Interviewer: The starting design is a nanobody against bacterial glycyl-tRNA ligase.

Target: MHLNPVLAPYKVAILPLSKQLKEEAEELLLAFVKEFSTTYDETGSIGKRYRRQDSIGTPYCVTVDFDSKDNKTYTLRDRDTMEQVRMSKEEIIKFVKEKIRF

Starting design: EVQLVESGGGVVQPGGSLRLSCAASGSTDGPPDGYWYRQAAGIERELIATILSDGIPVYVDSVKGRFTISRDNSENTMYLQMNSLRAEDTGLYYCAARKGINDYRADYWGQGTLVTVSS

In silico complex, binder last:
């Protein structure tokens, strides 16, 4: 059972795939925390991170990969549908805010 | 609810240092992350540093390497150590905390403490 996104303690978890992507992930976190509660998860495989975030109710995971460094796009995973879509920072903010709007 | 009180602002010369404090009282339903913002005259308030619940600090580029955010949980106080201050660091500094789980942004603010960097 998945928490309604409005009720989740963190709306987004940022998942850098490599330590080399730390600066990119931190820049993204600073942008997101101004808009909604955001956490950071860099431990273990991507699948283990998804499970960890699902278990605490986080509706969206945003993955930072090496393509993100080049083109400033990130993969948003929807917990409920398991779909993944590559989006810009601004698109993710707009998308998430629409989903958690009261 | 949370009350936040900033202190430690003042007038310093370029290259100087100041340590800001943010004392918190009360409780919130939101994540325990802490935030420092600053506001220069004529500009919107900008986030400059955050400290996550696990103690990990994150900084904007303009302050990275010069400012250090920290927390003393036994004192319920967050700090901003500001070194190598520059004229462009002049402004009103606010600490902030998340009000609740469903809030989009920090809801509790202090009154601010003024930092002036001038020769």

How does it sit?

Designer: Numbering each chain sequentially, the binder's P31 in CDR1 rests on target Y10. Its L47, V58 and K64 meet the target helix bearing E26, L29 and L30. In CDR3, R98 hydrogen-bonds to target V33's backbone, I101 lies against target L7, and Y104 reaches target F36 and I100. All structures and outcomes here come from computation, not laboratory measurement.

Interviewer: Binder R105 grazes target K34 and E35. Does binding survive R105G intact?

Designer: Yes, and it is predicted to improve, so the mutation stays. Glycine only brushes target E35; shedding a bulky, little-used side chain may let the loop settle.

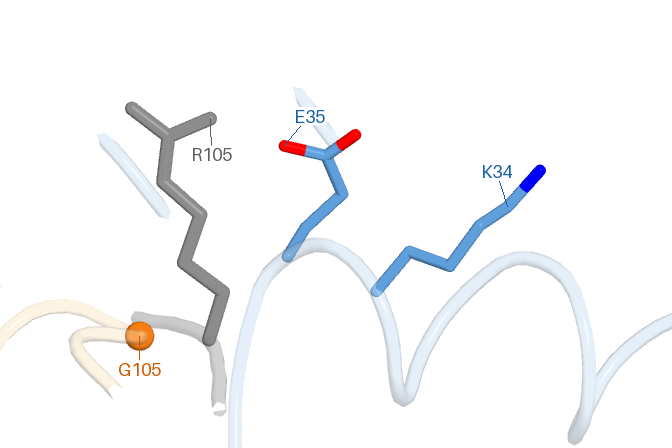
R105G beside target K34 and E35, with the old side chain gray, the new orange and target residues blue. Each close-up shows one of several predicted models, with close polar atoms joined by dashes; a bond that most other predictions lack is treated as absent in the text.

Interviewer: Binder Y104 now lies against target I100, R101 and F102, hydrogen-bonding to F102's backbone. Is binding gained or reduced with Y104G?

Designer: Gained, in the prediction, and it is kept. Glycine merely skims target V33 through F36, but binder N102 gains hydrogen bonds to target V6 and K11, while binder D33 and I101 lose theirs. Flexibility probably lets the loop reseat.

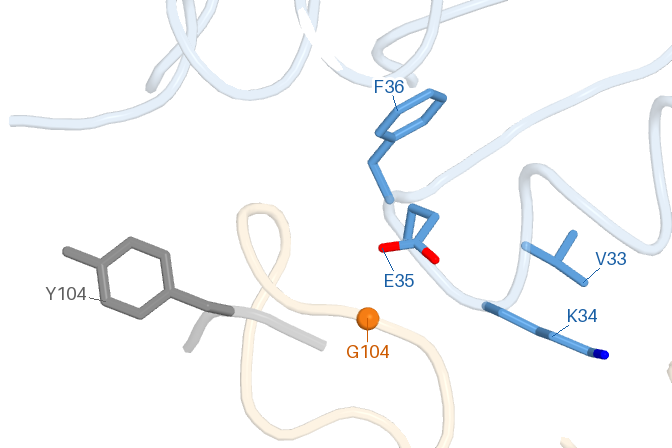
Y104G near target V33 through F36, with the old binder laid onto the new pose.

Interviewer: Binder S53 hydrogen-bonds to target Y10, while P57 has no lasting contact. Is S53K+P57R a weaker or stronger partner?

Designer: Weaker, the prediction says, so it is dropped. Lysine loses that bond, arginine finds no partner, and packing loosens elsewhere. Neither mutation can be blamed alone.

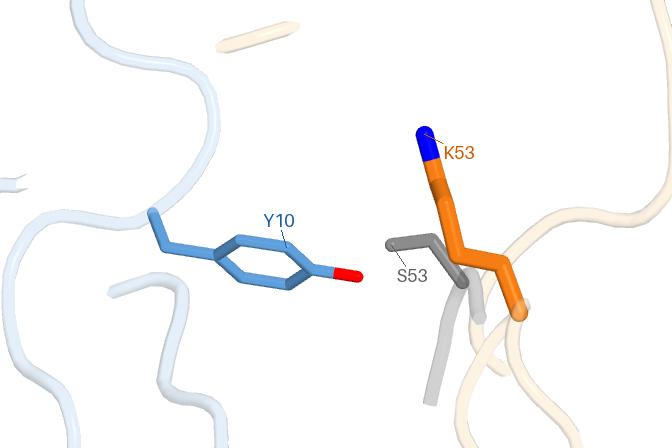
S53K beside target Y10.

Interviewer: Binder Y35 rests on target V33. Does binding survive Y35P?

Designer: No, predicted binding weakens sharply, with no reliable placement. Proline removes the aromatic ring and a backbone hydrogen-bond donor, plausibly distorting the binder's strand.

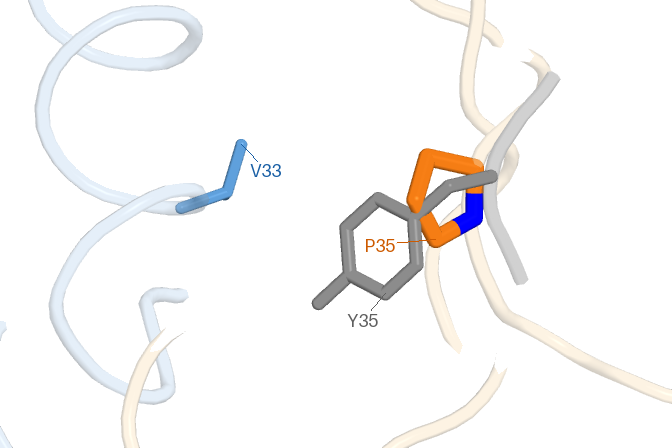
Y35P beside target V33.

Interviewer: Is binding gained or reduced with S53K+I56H+V58A+I101A?

Designer: On the target, S53 bonds to Y10, I56 meets Y40, V58 covers E26, L29 and L30, and I101 touches L7 and P9. Predicted binding is gained, and all four carry forward. H56 keeps target Y40 and adds a hydrogen bond to E26, while A101's backbone bonds to target S37. A58 retains target E26 and L30; K53 only grazes Y10. The new bonds may explain the gain, though credit is shared.

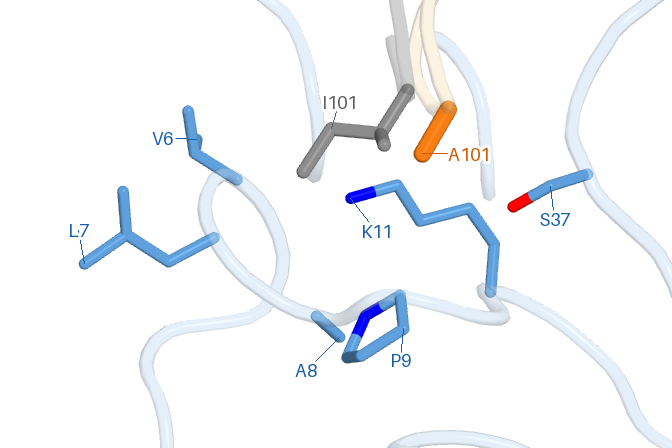
I101A among target L7, P9, K11 and S37.

Interviewer: Is Y35W+P57N+A58G+G105D a weaker or stronger partner?

Designer: Y35 sits on target V33, P57 skims E26, A58 meets E26 and L30, and G105 now bonds backbone to backbone with target V33 and K34. The candidate is predicted to be far weaker, without a convincing docked arrangement. Several snug positions change together, obscuring the cause.

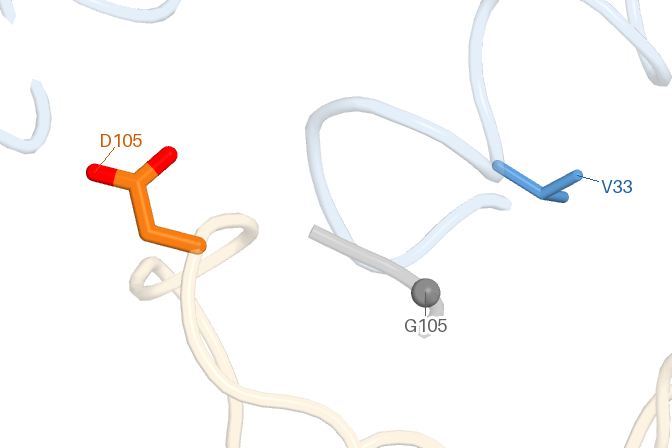
G105D near target V33, overlaid on the earlier design's pose.

Interviewer: Binder G30 makes no persistent contact. Does binding survive G30I intact?

Designer: Yes, predicted binding is about the same. Isoleucine finds nothing to touch either, and the mutation is not kept.

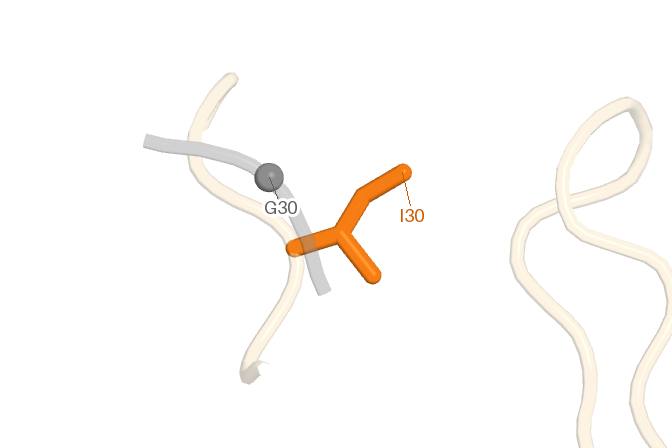
G30I, with no target residue close enough to draw.

Interviewer: Binder A58 meets target E26 and L30; R98 bonds to the backbones of target V33 and F36. Is binding gained or reduced with A58V+R98N?

Designer: Reduced, as modelled. Valine adds target L29, but N98 only brushes target S37, and binder G105 loses its bond to V33. Asparagine is probably too short to replace arginine, though valine may contribute.

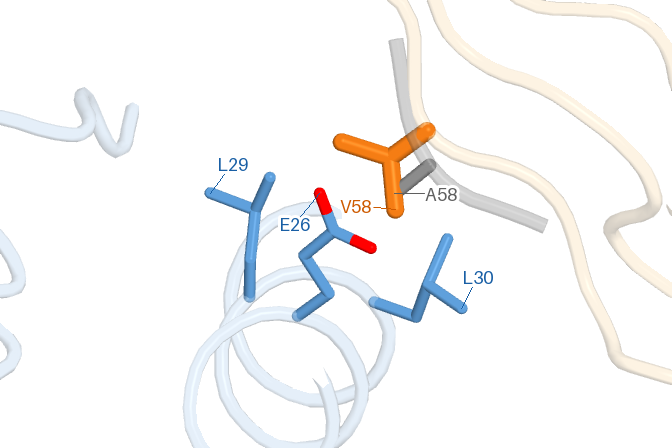
A58V against target E26, L29 and L30.

Interviewer: A58V+N102M changes that alanine and binder N102, which bonds to target V6 and K11 and touches I100. Weaker or stronger?

Designer: Weaker, by prediction. Valine again reaches target L29, methionine holds nothing, and binder R98 and A101 lose bonds to the target's backbone. CDR3 may shift, but neither mutation is isolated.

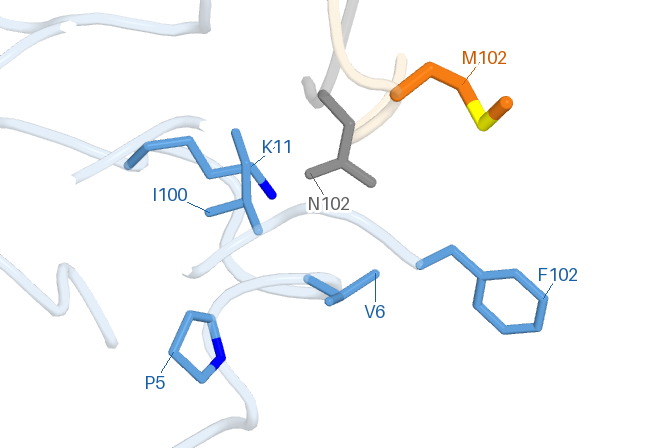
N102M near target V6, K11 and I100.

Interviewer: Binder T50 skims target L30 and V33, and D103 skims target E35 and F36. Does binding survive T50S+D103K intact?

Designer: No, it is expected to weaken. Both replacements remain marginal contacts. Binder G104 gains a backbone bond to target E35, but R98 and A101 lose bonds to target F36 and S37, suggesting an indirect effect on loop shape.

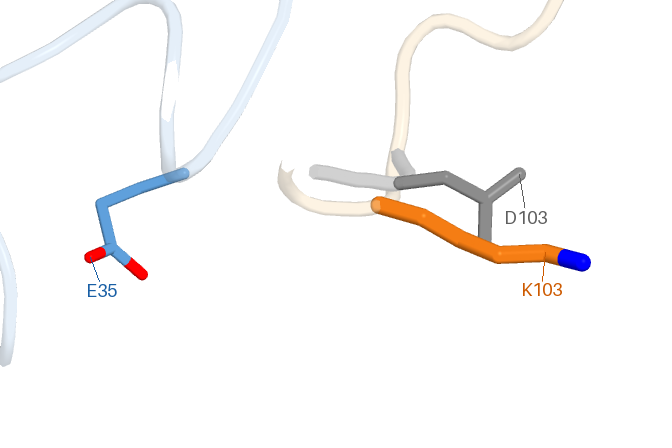
D103K beside target E35.

Interviewer: Binder L52 lies against target L29 and T39, while R98 holds target V33, F36 and S37. Is binding gained or reduced with L52K+R98M?

Designer: Greatly reduced in the prediction, with no dependable pose. Lysine would put charge against a hydrophobic patch, and methionine cannot donate arginine's hydrogen bonds. Either could matter.

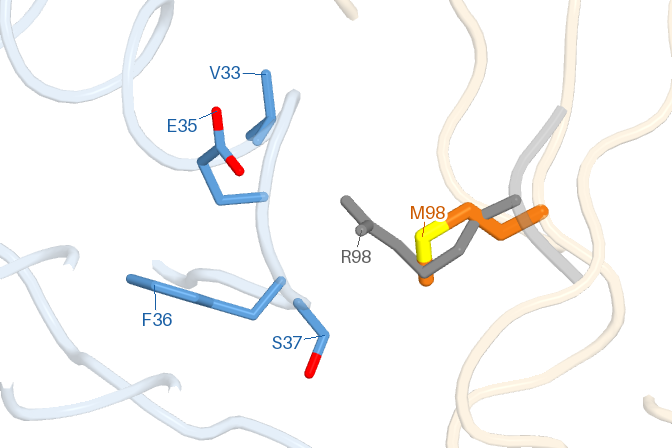
R98M near target V33, F36 and S37, overlaid on the earlier design's pose.

Interviewer: Binder G105 pairs with the backbones of target V33 and K34. Is G105E a weaker or stronger partner?

Designer: Weaker, it appears from the model. The bond to V33 goes, as does one between binder A101 and target S37. Together with the arginine and aspartate candidates, this suggests a side chain here hinders close backbone approach.

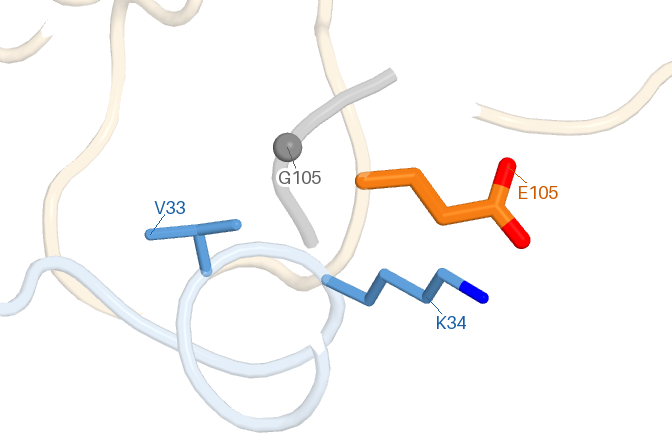
G105E beside target V33 and K34.

Interviewer: Does binding survive Y35R+Y59R+R98P+N102P intact?

Designer: On the target, Y35 touches V33, Y59 grazes L30, R98 bonds to V33 and F36, and N102 bonds to V6 and K11. Predicted binding weakens. R35 bonds to target V33's backbone and R59 stays marginal, but the prolines lose their predecessors' bonds, and binder A101 releases target P9 and S37. Their rigid rings may bend CDR3 away.

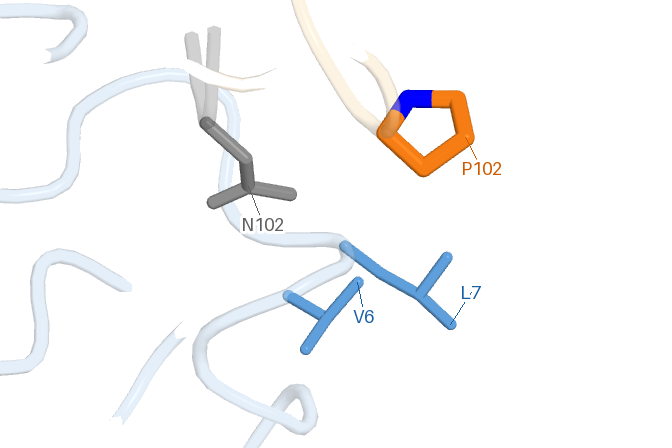
N102P near target V6 and L7, with the old binder laid onto the new pose.

Interviewer: Binder D54 lightly touches target Y10, T39 and Y40. Is binding gained or reduced with D54E?

Designer: Neither; it is essentially unchanged in the prediction, and aspartate stays. The longer glutamate hydrogen-bonds to all three, but the cost of stripping water from its charge may cancel the benefit.

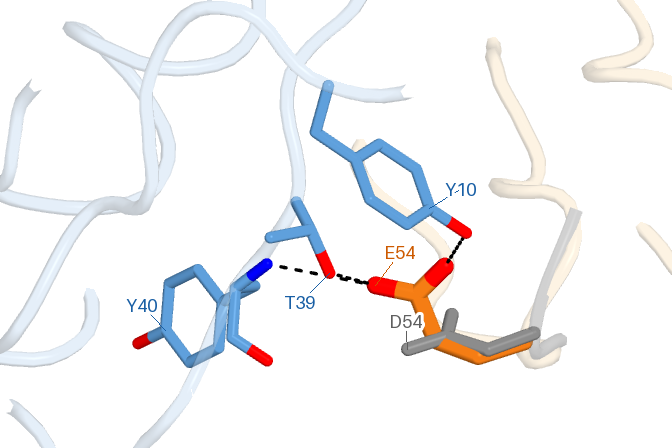
D54E among target Y10, T39 and Y40.

Interviewer: D54N+N102Q changes that aspartate and binder N102, which holds target V6, K11 and I100. Weaker or stronger?

Designer: Stronger, as computed, making it the best design so far. N54 bonds to target T39 and Y40's backbone. Q102 has no stable contact, yet CDR3 trades bonds to target F36 and S37 for bonds to K11 and E35. Uncharged bonding at 54, the rearranged loop, or both could be responsible.

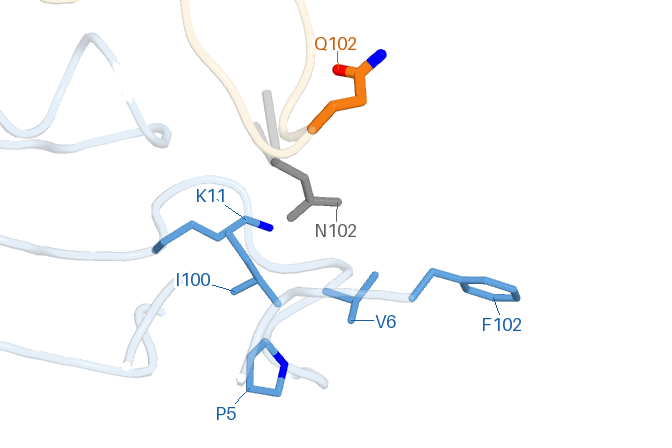
N102Q near target V6, K11 and I100.

Interviewer: Binder D103 now forms a salt bridge with target K97 and leans on I100. Does binding survive D103T intact?

Designer: Yes, intact by prediction, though the mutation is not adopted. Threonine keeps target I100 and loses the bridge, which apparently adds little.

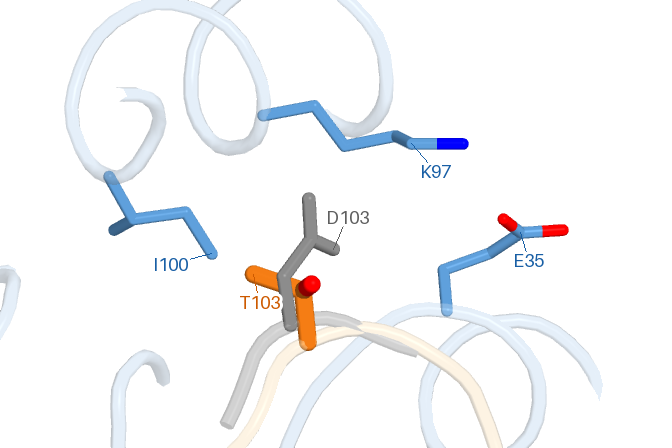
D103T among target E35, K97 and I100.

Interviewer: Binder P57 grazes target E26, and D103 still holds target K97 and I100. Is binding gained or reduced with P57R+D103T?

Designer: Gained, in the model, and both stay. R57 only grazes target E26, T103 keeps I100, and binder D33 gains packing and a hydrogen bond with target Y10. Since D103T alone is neutral, arginine seems to matter here, perhaps by attraction to the acidic helix. Its earlier loss alongside S53K suggests that context counts.

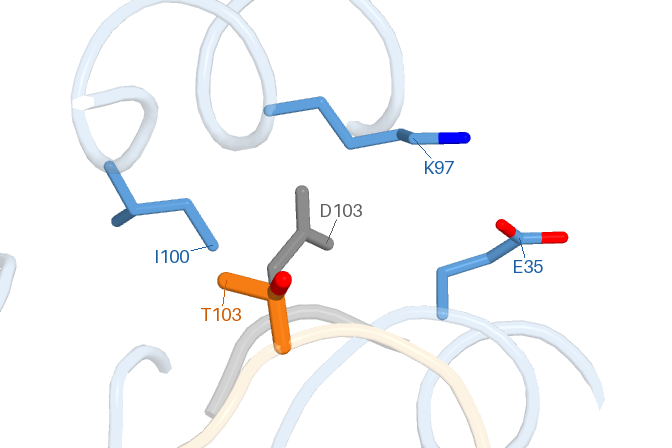
D103T with target E35, K97 and I100.

Interviewer: Is K53Y+H56Y+A58V+G100R a weaker or stronger partner?

Designer: Binder K53 and G100 skim target Y10 and P9 respectively; H56 holds target E26 and Y40, and A58 meets E26 and L30. It is predicted to be much weaker. Y56 and V58 both add target L29, while Y53 and R100 gain nothing. Binder D33, L47 and L52 lose packing, so extra bulk may lever them away.

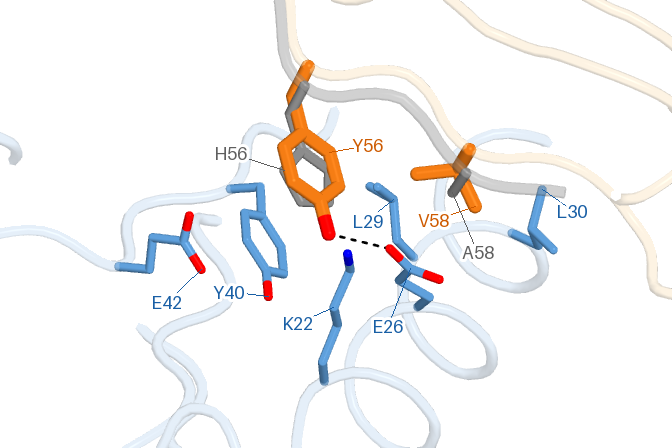
H56Y and A58V against target E26, L29, L30 and Y40.

Interviewer: Binder A58 nestles against target E26 and L30. Does binding survive A58E?

Designer: No, predicted binding falls steeply, and no trustworthy pose emerges. Glutamate probably crowds the site and repels target E26.

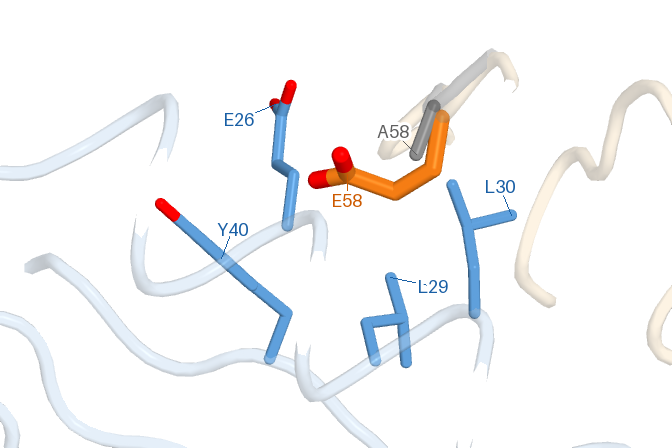
A58E near target E26, L29, L30 and Y40, overlaid on the earlier design's pose.

Interviewer: Which candidate is best overall?

Designer: The one completed by P57R+D103T, predicted to bind far better than the start, with a confidently modelled interface. It carries S53K+D54N+I56H+P57R+V58A+I101A+N102Q+D103T+Y104G+R105G.

Final design: EVQLVESGGGVVQPGGSLRLSCAASGSTDGPPDGYWYRQAAGIERELIATILKNGHRAYVDSVKGRFTISRDNSENTMYLQMNSLRAEDTGLYYCAARKGAQTGGADYWGQGTLVTVSS

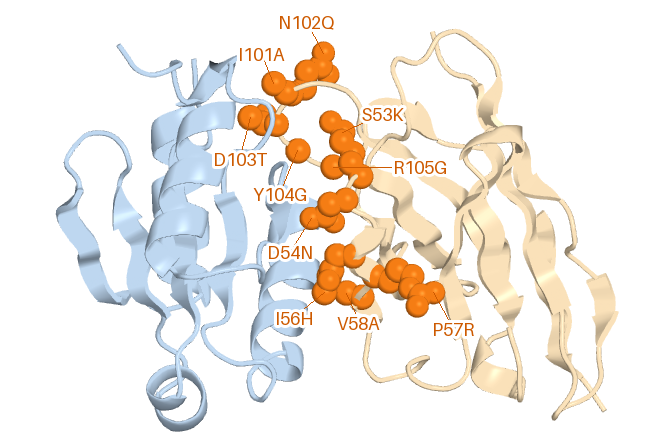
The whole final complex, with the target pale blue, the binder pale orange and side chains that differ from the start as orange spheres.

Interviewer: What does this target want from a binder?

Designer: The predictions favor hydrophobic cover for target L29, L30 and V33, supplied by binder Y35, L47, L52 and a small A58. Around that patch they favor hydrogen-bonding side chains: D33 to target Y10, H56 to target E26, and N54 and R98 to the backbones of target Y40 and V33. Several of these preferences rest only on contacts or combined mutations.

In CDR3 they favor small residues, most clearly glycine at 104 and 105, with the backbones of A101 and G104 bonding to target K11 and E35, and T103 resting on target I100. They disfavor proline at binder position 35, glutamate at 58 or 105, and combinations that remove R98 or add bulk against the helix. Extra contacts alone do not ensure better predicted binding.